Student: One tyrosine on a strand of this target, an NlpC/P60 domain-containing protein, is surrounded by side chains from a 73-residue minibinder. How do the two proteins meet?

Target: MATYSAAQAVARAESVIGTPYVYGGNTTSGFDCSGLVQWAYGLSSTYRTTYQQQALGTHHYDVENAPAGAIVFFGSDSAPYHDGISLGNGTFIQAPDTGQTVKITSMSAYAPSYYVVIN

Starting binder: QPETLTPEQEQEQEERAAAHMEIFLERRLRLARAAGDEERARRIERALRRIRRLMRQPNYVIPEELVEEFRQQ

Structure prediction before any mutation:
Amino acid sequence: MATYSAAQAVARAESVIGTPYVYGGNTTSGFDCSGLVQWAYGLSSTYRTTYQQQALGTHHYDVENAPAGAIVFFGSDSAPYHDGISLGNGTFIQAPDTGQTVKITSMSAYAPSYYVVIN
Amino acid sequence: QPETLTPEQEQEQEERAAAHMEIFLERRLRLARAAGDEERARRIERALRRIRRLMRQPNYVIPEELVEEFRQQ
Repeated sequence: MATYSAAQAVARAESVIGTPYVYGGNTTSGFDCSGLVQWAYGLSSTYRTTYQQQALGTHHYDVENAPAGAIVFFGSDSAPYHDGISLGNGTFIQAPDTGQTVKITSMSAYAPSYYVVIN
Repeated sequence: QPETLTPEQEQEQEERAAAHMEIFLERRLRLARAAGDEERARRIERALRRIRRLMRQPNYVIPEELVEEFRQQ
């Protein structure tokens, strides 16, 4: 399901900081939010969207405790609209939106709703 | 034990999601207008009106089709 471990996924996500946000993107030429997560973990095509990715594990709501590599989600359990990869220190890496680039964001500035740990 | 959400916590998730979606849409609208992309701007304006109308209702749930529309903008 995932090609890369949590540690590898974090390193891969960090390596693409500065890459443009591109709607529908899941390559180093540009990413959307879930495309970055999919690329970082090497997820199969069945886990392309946030809807599909939220099912990768149990939902945890103590977001301040999200370990490095956890996938953080924004929105309800059934309808997340955005996601990123936790760094384990109250920050996460994301492809935020059109006109921006892959970057690190503080959870105090943009708080996730829940997270999932891939096993 | 796995953590579960109360109905109040579930409503808080909906409210945070709607507020964040509004922020994303407002930024996207500014960019579409700056680019002269009038068709995209009209689509975003429509989505923004819908989310704002929803946010005025008590105990709202964001419809899946609105989330899907948001993701496609």

Tutor: That is the target's Tyr81, and binder helices 1 and 3 both lie against it. Helix 1 also reaches the target's Asp97 loop, and helix 3 its Tyr51. All structures and binding changes here are computed predictions, not measurements. Each mutant is compared with the parent, the best design so far.

Student: Binder Arg28 forms a salt bridge with target Asp97, while binder Glu64 grazes target Tyr51 and Ser78. What does Arg28Gln + Glu64Leu do?

Tutor: It is predicted to weaken binding. The mutant cannot be placed reliably on the target. Losing the salt bridge is a plausible cause, though the edits come together.

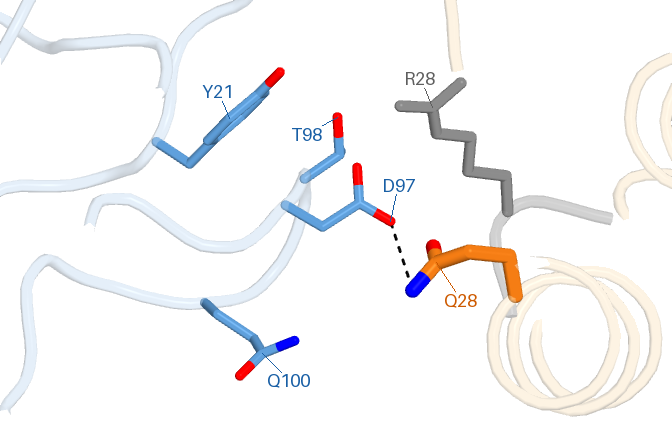
Arg28Gln near target Asp97 and Thr98, with the old side chain gray, the new one orange and target residues blue. Dashes in these pictures mark polar contacts in a single prediction; some don't hold up in repeat predictions, and the text doesn't count them.

Student: And Glu64Leu alone, replacing that glutamate at the edge of target Tyr51 and Ser78?

Tutor: This is predicted to strengthen binding greatly, and becomes the parent. Leu64 rests against target Tyr51 and Ala79, although binder Val67 leaves Tyr51. Leucine probably suits that ring and methyl group better than a charge does. This also points to Arg28Gln as the previous mutant's problem.

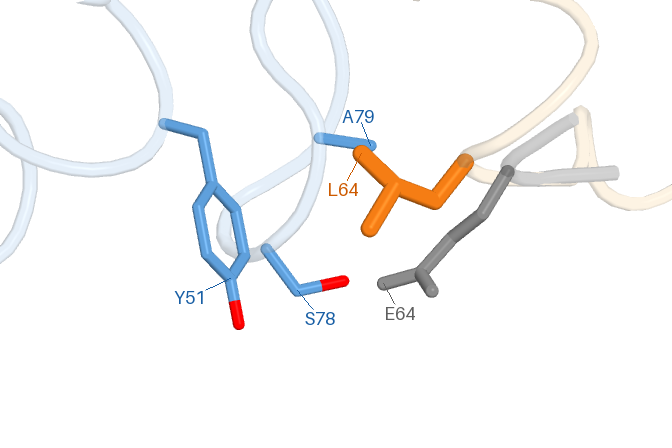
Glu64Leu beside target Tyr51, Ser78 and Ala79.

Student: Phe70, on binder helix 3, leans on target Tyr81. What about Phe70Ile?

Tutor: Binding is predicted to weaken sharply, and the bound arrangement becomes uncertain. A shorter, branched side chain probably cannot replace the broad ring against the tyrosine.

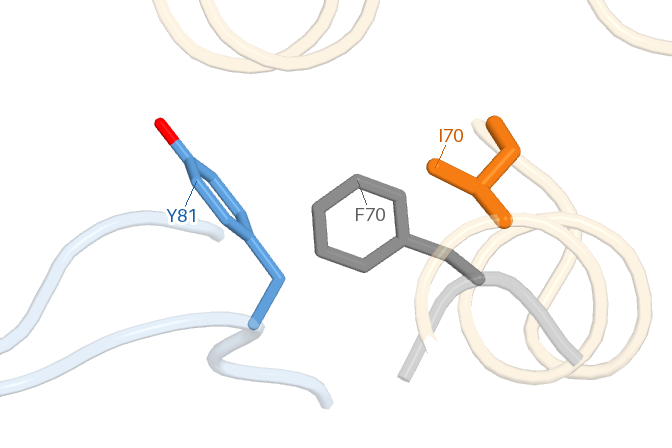
Phe70Ile beside target Tyr81.

Student: Take Ala47Val + Leu64Glu + Glu65Asp + Arg71Gln. Binder Ala47, on helix 2, and Glu65 make no lasting contact, and Leu64 touches target Tyr51 and Ala79. Binder Arg71 now pairs with target Asp32 but lies near target Arg48.

Tutor: Together they are predicted to strengthen binding, and all four carry forward. Gln71 hydrogen-bonds to target Thr50 and the Tyr81 backbone. Glu64 touches target Tyr51, positions 47 and 65 stay uninvolved, and binder His20 loses its packing with Tyr81. Trading charge repulsion for hydrogen bonds at 71 may explain the gain, but no edit is isolated.

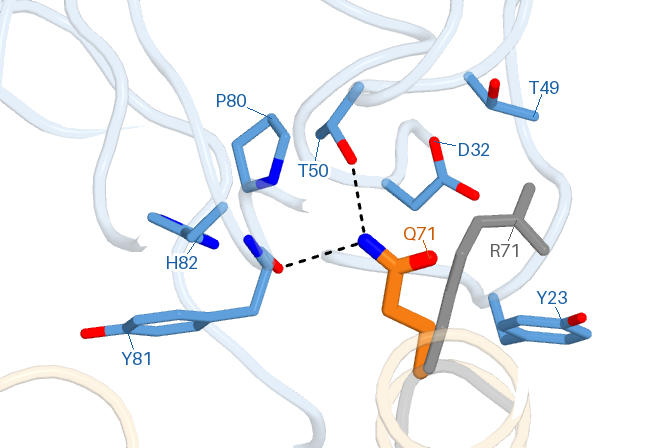
Arg71Gln among target Asp32, Thr50 and Tyr81.

Student: On binder helix 1, Gln13 sits against target Ser113. How does Gln13Ala fare?

Tutor: It is predicted to weaken binding considerably. Alanine makes no lasting contact, and binder Arg16 loses its hydrogen bond to the target's Ala111 backbone. The longer side chain may help seat this stretch of helix.

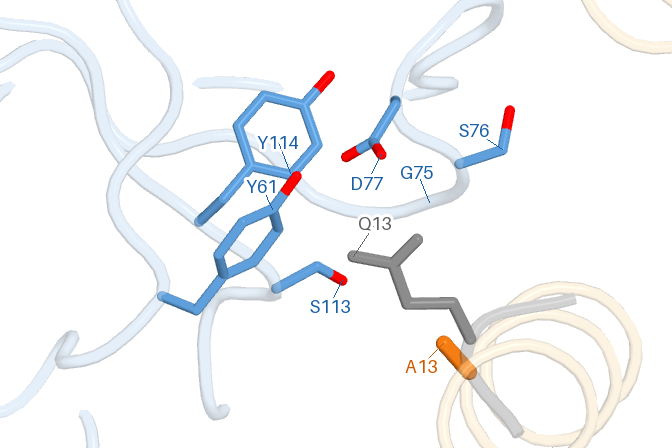
Gln13Ala near target Gly75, Ser76 and Ser113.

Student: One turn along, Ala17 touches target Tyr81. What happens with Ala17Lys?

Tutor: A large weakening of binding is predicted, with no dependable model of the complex. A long, charged lysine probably has no room where a methyl group meets the ring.

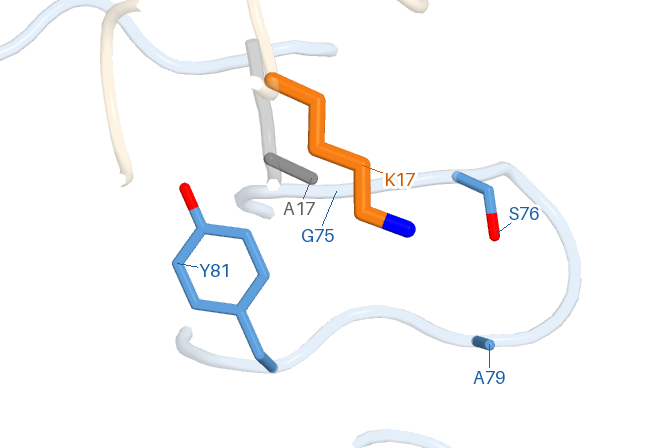
Ala17Lys near target Gly75, Ala79 and Tyr81.

Student: What of Arg16Glu, at the arginine that hydrogen-bonds to the target's Ala111 backbone?

Tutor: That is predicted to weaken binding. Glu16 finds no steady partner, and binder Gln13 comes off target Ser113. Glutamate cannot donate a hydrogen bond to a backbone carbonyl, which likely matters here.

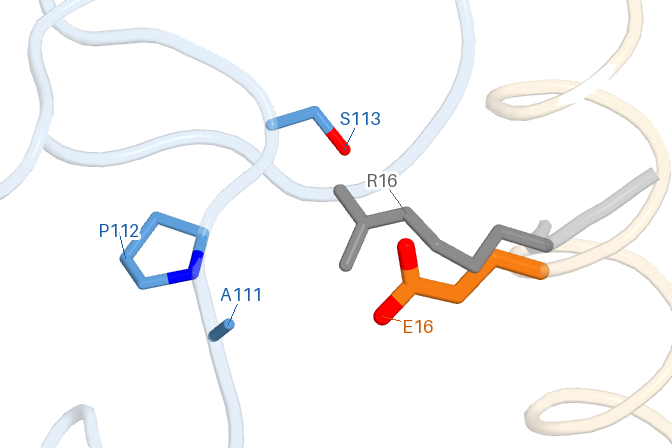
Arg16Glu beside target Ala111, Pro112 and Ser113.

Student: Binder Arg27 meets a target loop, forming a salt bridge with Asp97, hydrogen-bonding to the Thr98 backbone and lying against Gln100. What does Arg27Glu do?

Tutor: Binding is predicted to weaken. All those contacts disappear, presumably because a carboxylate complements neither the aspartate nor the backbone oxygen.

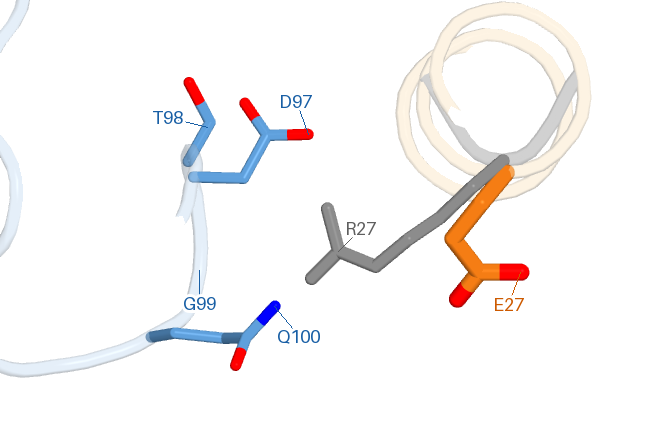
Arg27Glu facing target Asp97, Thr98 and Gln100.

Student: And Arg27Asn, putting a neutral residue at the same loop contacts?

Tutor: It is predicted to weaken binding greatly. Asn27 only brushes target Asp97 and Thr98, though binder His20 regains packing with target Tyr81. Avoiding a negative charge is thus not enough: arginine's reach and positive charge both seem useful. The contacts don't explain why asparagine fares worse than glutamate.

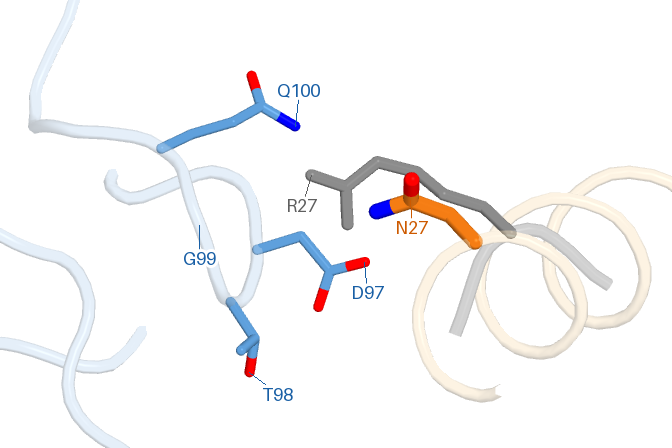
Arg27Asn facing target Asp97, Thr98 and Gln100.

Student: Binder Met21 touches target Tyr81, and binder Arg28 pairs with target Asp97. How about Met21Leu + Arg28Gln?

Tutor: The pair is predicted to weaken binding severely, and its placement is unresolved. Both mutants containing Arg28Gln fall behind, which fits a valuable salt bridge, but Met21Leu may contribute too.

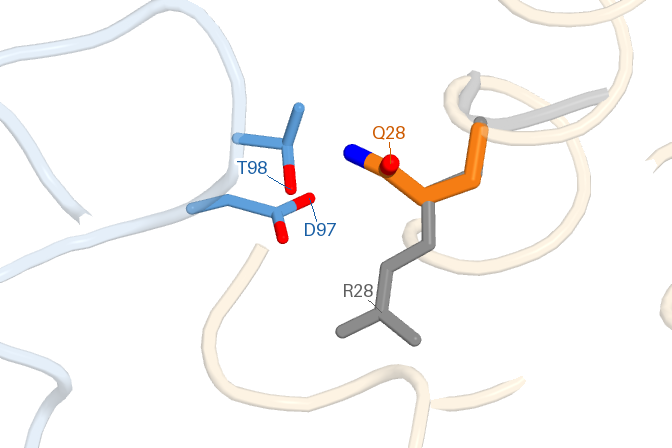
Arg28Gln, laid onto the parent's pose, near target Asp97 and Thr98.

Student: Leu5, in the binder's opening loop, rests on target Tyr61. What follows from Leu5Ala?

Tutor: Much weaker binding is predicted. Ala5 no longer holds onto the tyrosine, suggesting that this outlying hydrophobic contact is a useful anchor.

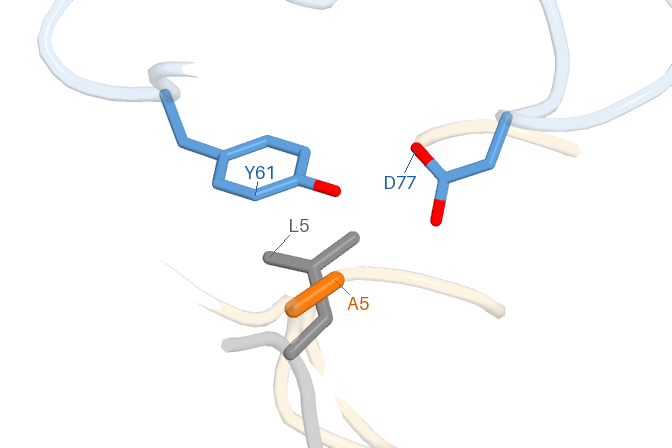
Leu5Ala near target Tyr61 and Asp77.

Student: Consider Gln1Asn + Arg16His + Glu64Tyr + Val67Ala. On the target, Gln1 touches Tyr61 and Asp62, Arg16 the Ala111 backbone, Glu64 Tyr51, and Val67 both Ala79 and Tyr81.

Tutor: This set is predicted to weaken binding greatly. There is no trustworthy complex to read contacts from. Shrinking Val67 or losing Arg16's hydrogen bond could be responsible, but the effects cannot be separated.

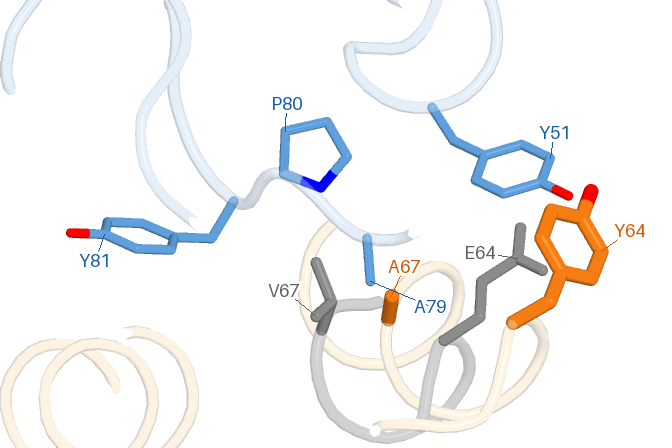
Val67Ala and Glu64Tyr near target Tyr51, Ala79 and Tyr81.

Student: What about Leu5Ile + Gln13Ile + Arg27Met + Gln72Lys? The old residues meet target Tyr61, Ser113, the Asp97 loop and Tyr23, respectively.

Tutor: Binding is predicted to weaken markedly. Ile5 keeps target Tyr61, Ile13 touches target Gly75 and Ser113, and binder His20 settles against Tyr81. However, Met27 lets go of the loop and Lys72 only skims Tyr23. Given the single edits at 27, losing that arginine is a likely contributor.

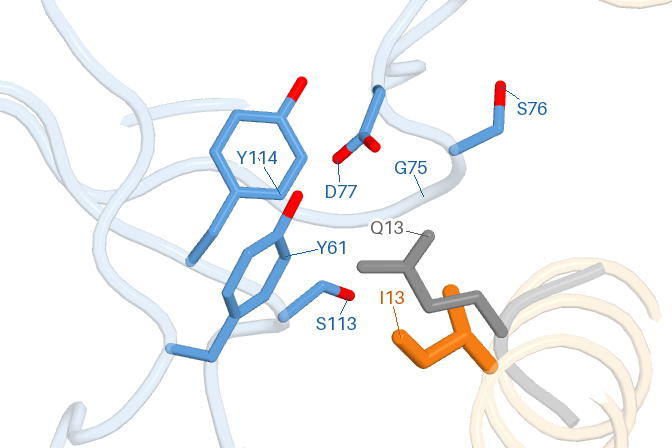
Gln13Ile near target Gly75 and Ser113.

Student: Binder Gln1 touches target Tyr61 and Asp62, and binder Phe24 lies among target Tyr81, Asp97 and Tyr110. How does Gln1Gly + Phe24Tyr do?

Tutor: It is predicted to weaken binding substantially. Gly1 disengages, and Tyr24 trades the packing for a hydrogen bond to Tyr110. Binder Glu14 gains a hydrogen bond to target Ser76, while binder Arg16 loses its own. The added hydroxyl may shift the helix, though the glycine could also be costly.

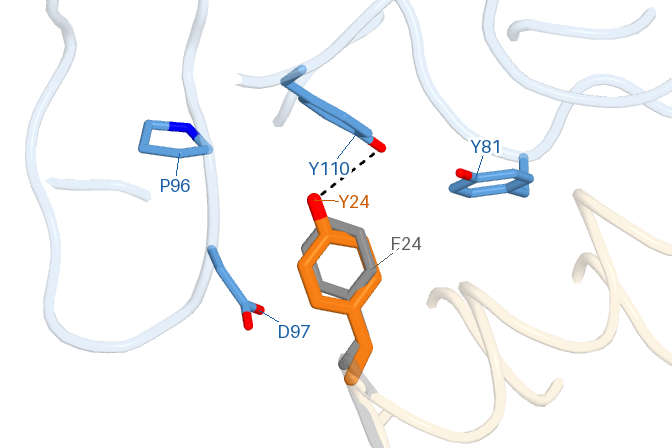
Phe24Tyr among target Tyr81, Asp97 and Tyr110.

Student: And Gln1Phe + Leu5Thr + His20Arg + Arg27Glu? Gln1 and Leu5 share target Tyr61, His20 hydrogen-bonds to target Tyr81 and touches Tyr110, and Arg27 holds the Asp97 loop.

Tutor: The prediction is far weaker binding. Thr5 keeps Tyr61 and Arg20 lies along Tyr81, but Phe1 and Glu27 have no steady partners. Binder Glu14 gains hydrogen bonds to target Ser76 and Ser78, while binder Gln13 and Arg16 lose their contacts. Arg27Glu, unfavorable alone, probably explains part of this.

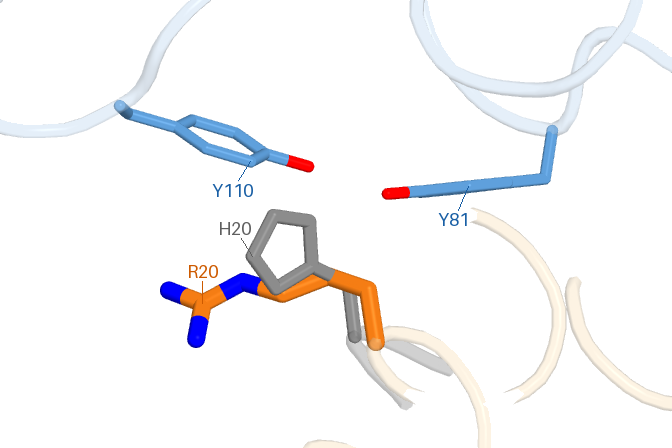
His20Arg beside target Tyr81 and Tyr110.

Student: In the parent, Glu14 on helix 1 only grazes target Ser76. What does Glu14Asp change?

Tutor: It is predicted to weaken binding. Asp14 grazes the same serine, so the contacts offer no explanation. Aspartate's lower preference for helices is one possibility.

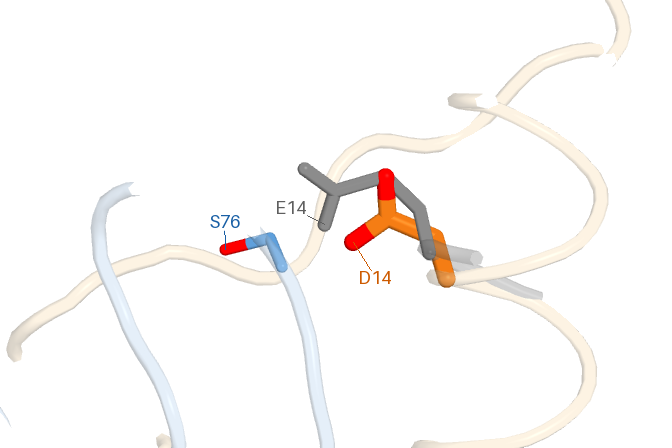
Glu14Asp beside target Ser76.

Student: What about His20Gln + Phe24Met? His20 hydrogen-bonds to target Tyr81 and touches Tyr110, while Phe24 meets both rings and target Asp97.

Tutor: The pair is predicted to strengthen binding, giving a new parent. Gln20 lies against both tyrosines without that hydrogen bond, and Met24 keeps only Asp97. Flexible side chains may fit more easily here, but the contacts don't clearly explain the gain, and neither edit can take sole credit.

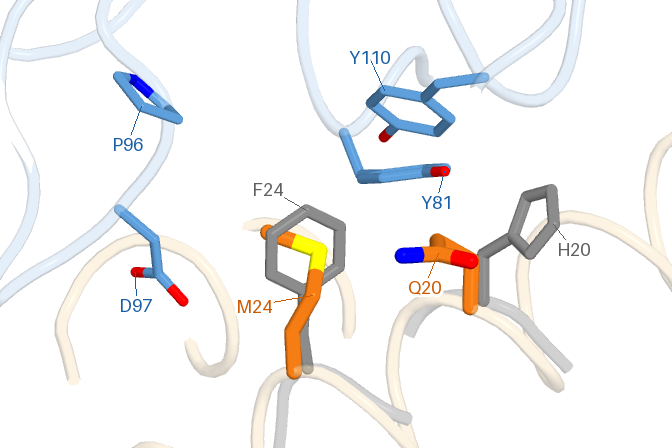
His20Gln and Phe24Met among target Tyr81, Asp97 and Tyr110.

Student: Binder Glu64 now makes only glancing contact with target Tyr51 and Ala79. What does Glu64Leu do in this parent?

Tutor: Binding is predicted to strengthen, and the edit is kept. Leu64 nestles against both residues, and binder Val67 gains contact with Ala79. The patch again seems to prefer a hydrophobic side chain, so the earlier mutant containing Leu64Glu probably advanced through its other edits.

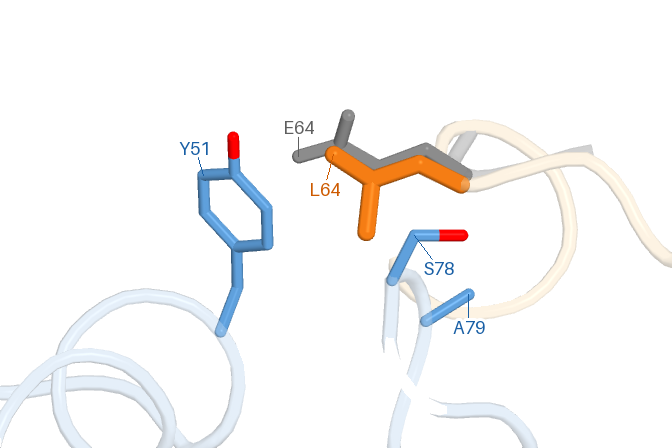
Glu64Leu beside target Tyr51, Ser78 and Ala79.

Student: Nearby, binder Val67 touches target Ala79 and Tyr81. How does Val67Leu fare?

Tutor: It is predicted to weaken binding greatly. Leu67 adds target Pro80, and binder Met24 reaches Tyr81, but binder Leu64 loses Ala79 and binder Gln71 loses its packing with Tyr81. The larger side chain seems to displace its neighbors.

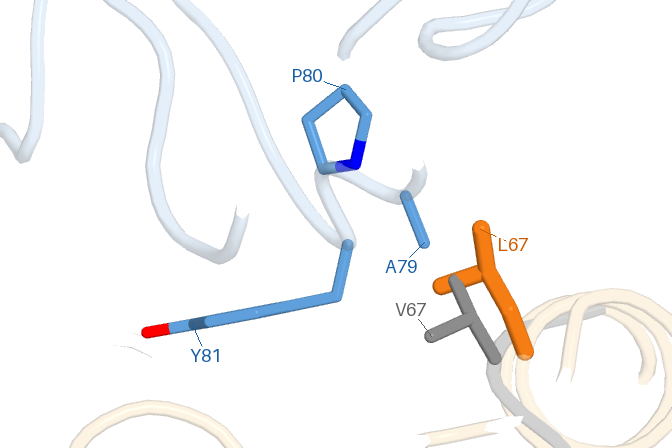
Val67Leu beside target Ala79, Pro80 and Tyr81.

Student: Which design comes out best overall?

Tutor: The one carrying His20Gln + Phe24Met + Ala47Val + Glu64Leu + Glu65Asp + Arg71Gln, which is predicted to bind far more strongly than the start.

Final binder: QPETLTPEQEQEQEERAAAQMEIMLERRLRLARAAGDEERARRIERVLRRIRRLMRQPNYVIPLDLVEEFQQQ

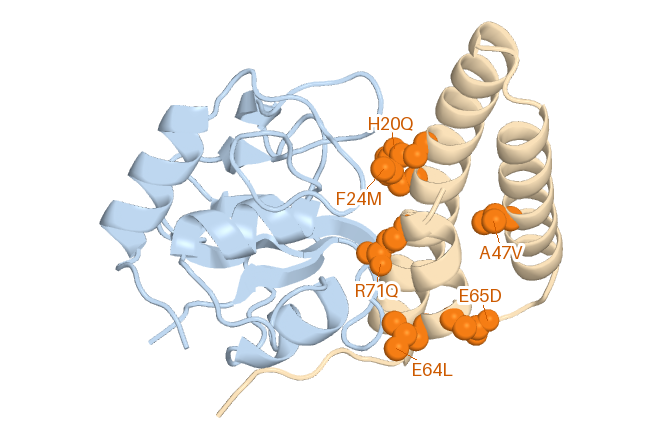
The whole final complex, with the target pale blue, the binder pale orange and side chains that differ from the start as orange spheres.

Student: So what does this target want from a binder?

Tutor: The predictions favor a close, uncharged fit around target Tyr81, made by the binder's small Ala17, Met21, compact Val67 and aromatic Phe70. Binder Gln20 with Met24, and hydrogen-bonding Gln71, are also favored, though only as parts of combined edits.

Farther out, they favor leucines at binder positions 5 and 64, against target Tyr61 and Tyr51. Arginines at 27 and 28 suit the target's acidic Asp97 loop, while binder Gln13 and Arg16 hold target Ser113 and the Ala111 backbone.

They argue against removing those arginines, shortening binder residues 5, 13 or 14, putting isoleucine at 70, or crowding positions 17 and 67. An added contact may be a poor trade if it costs the neighboring residues theirs.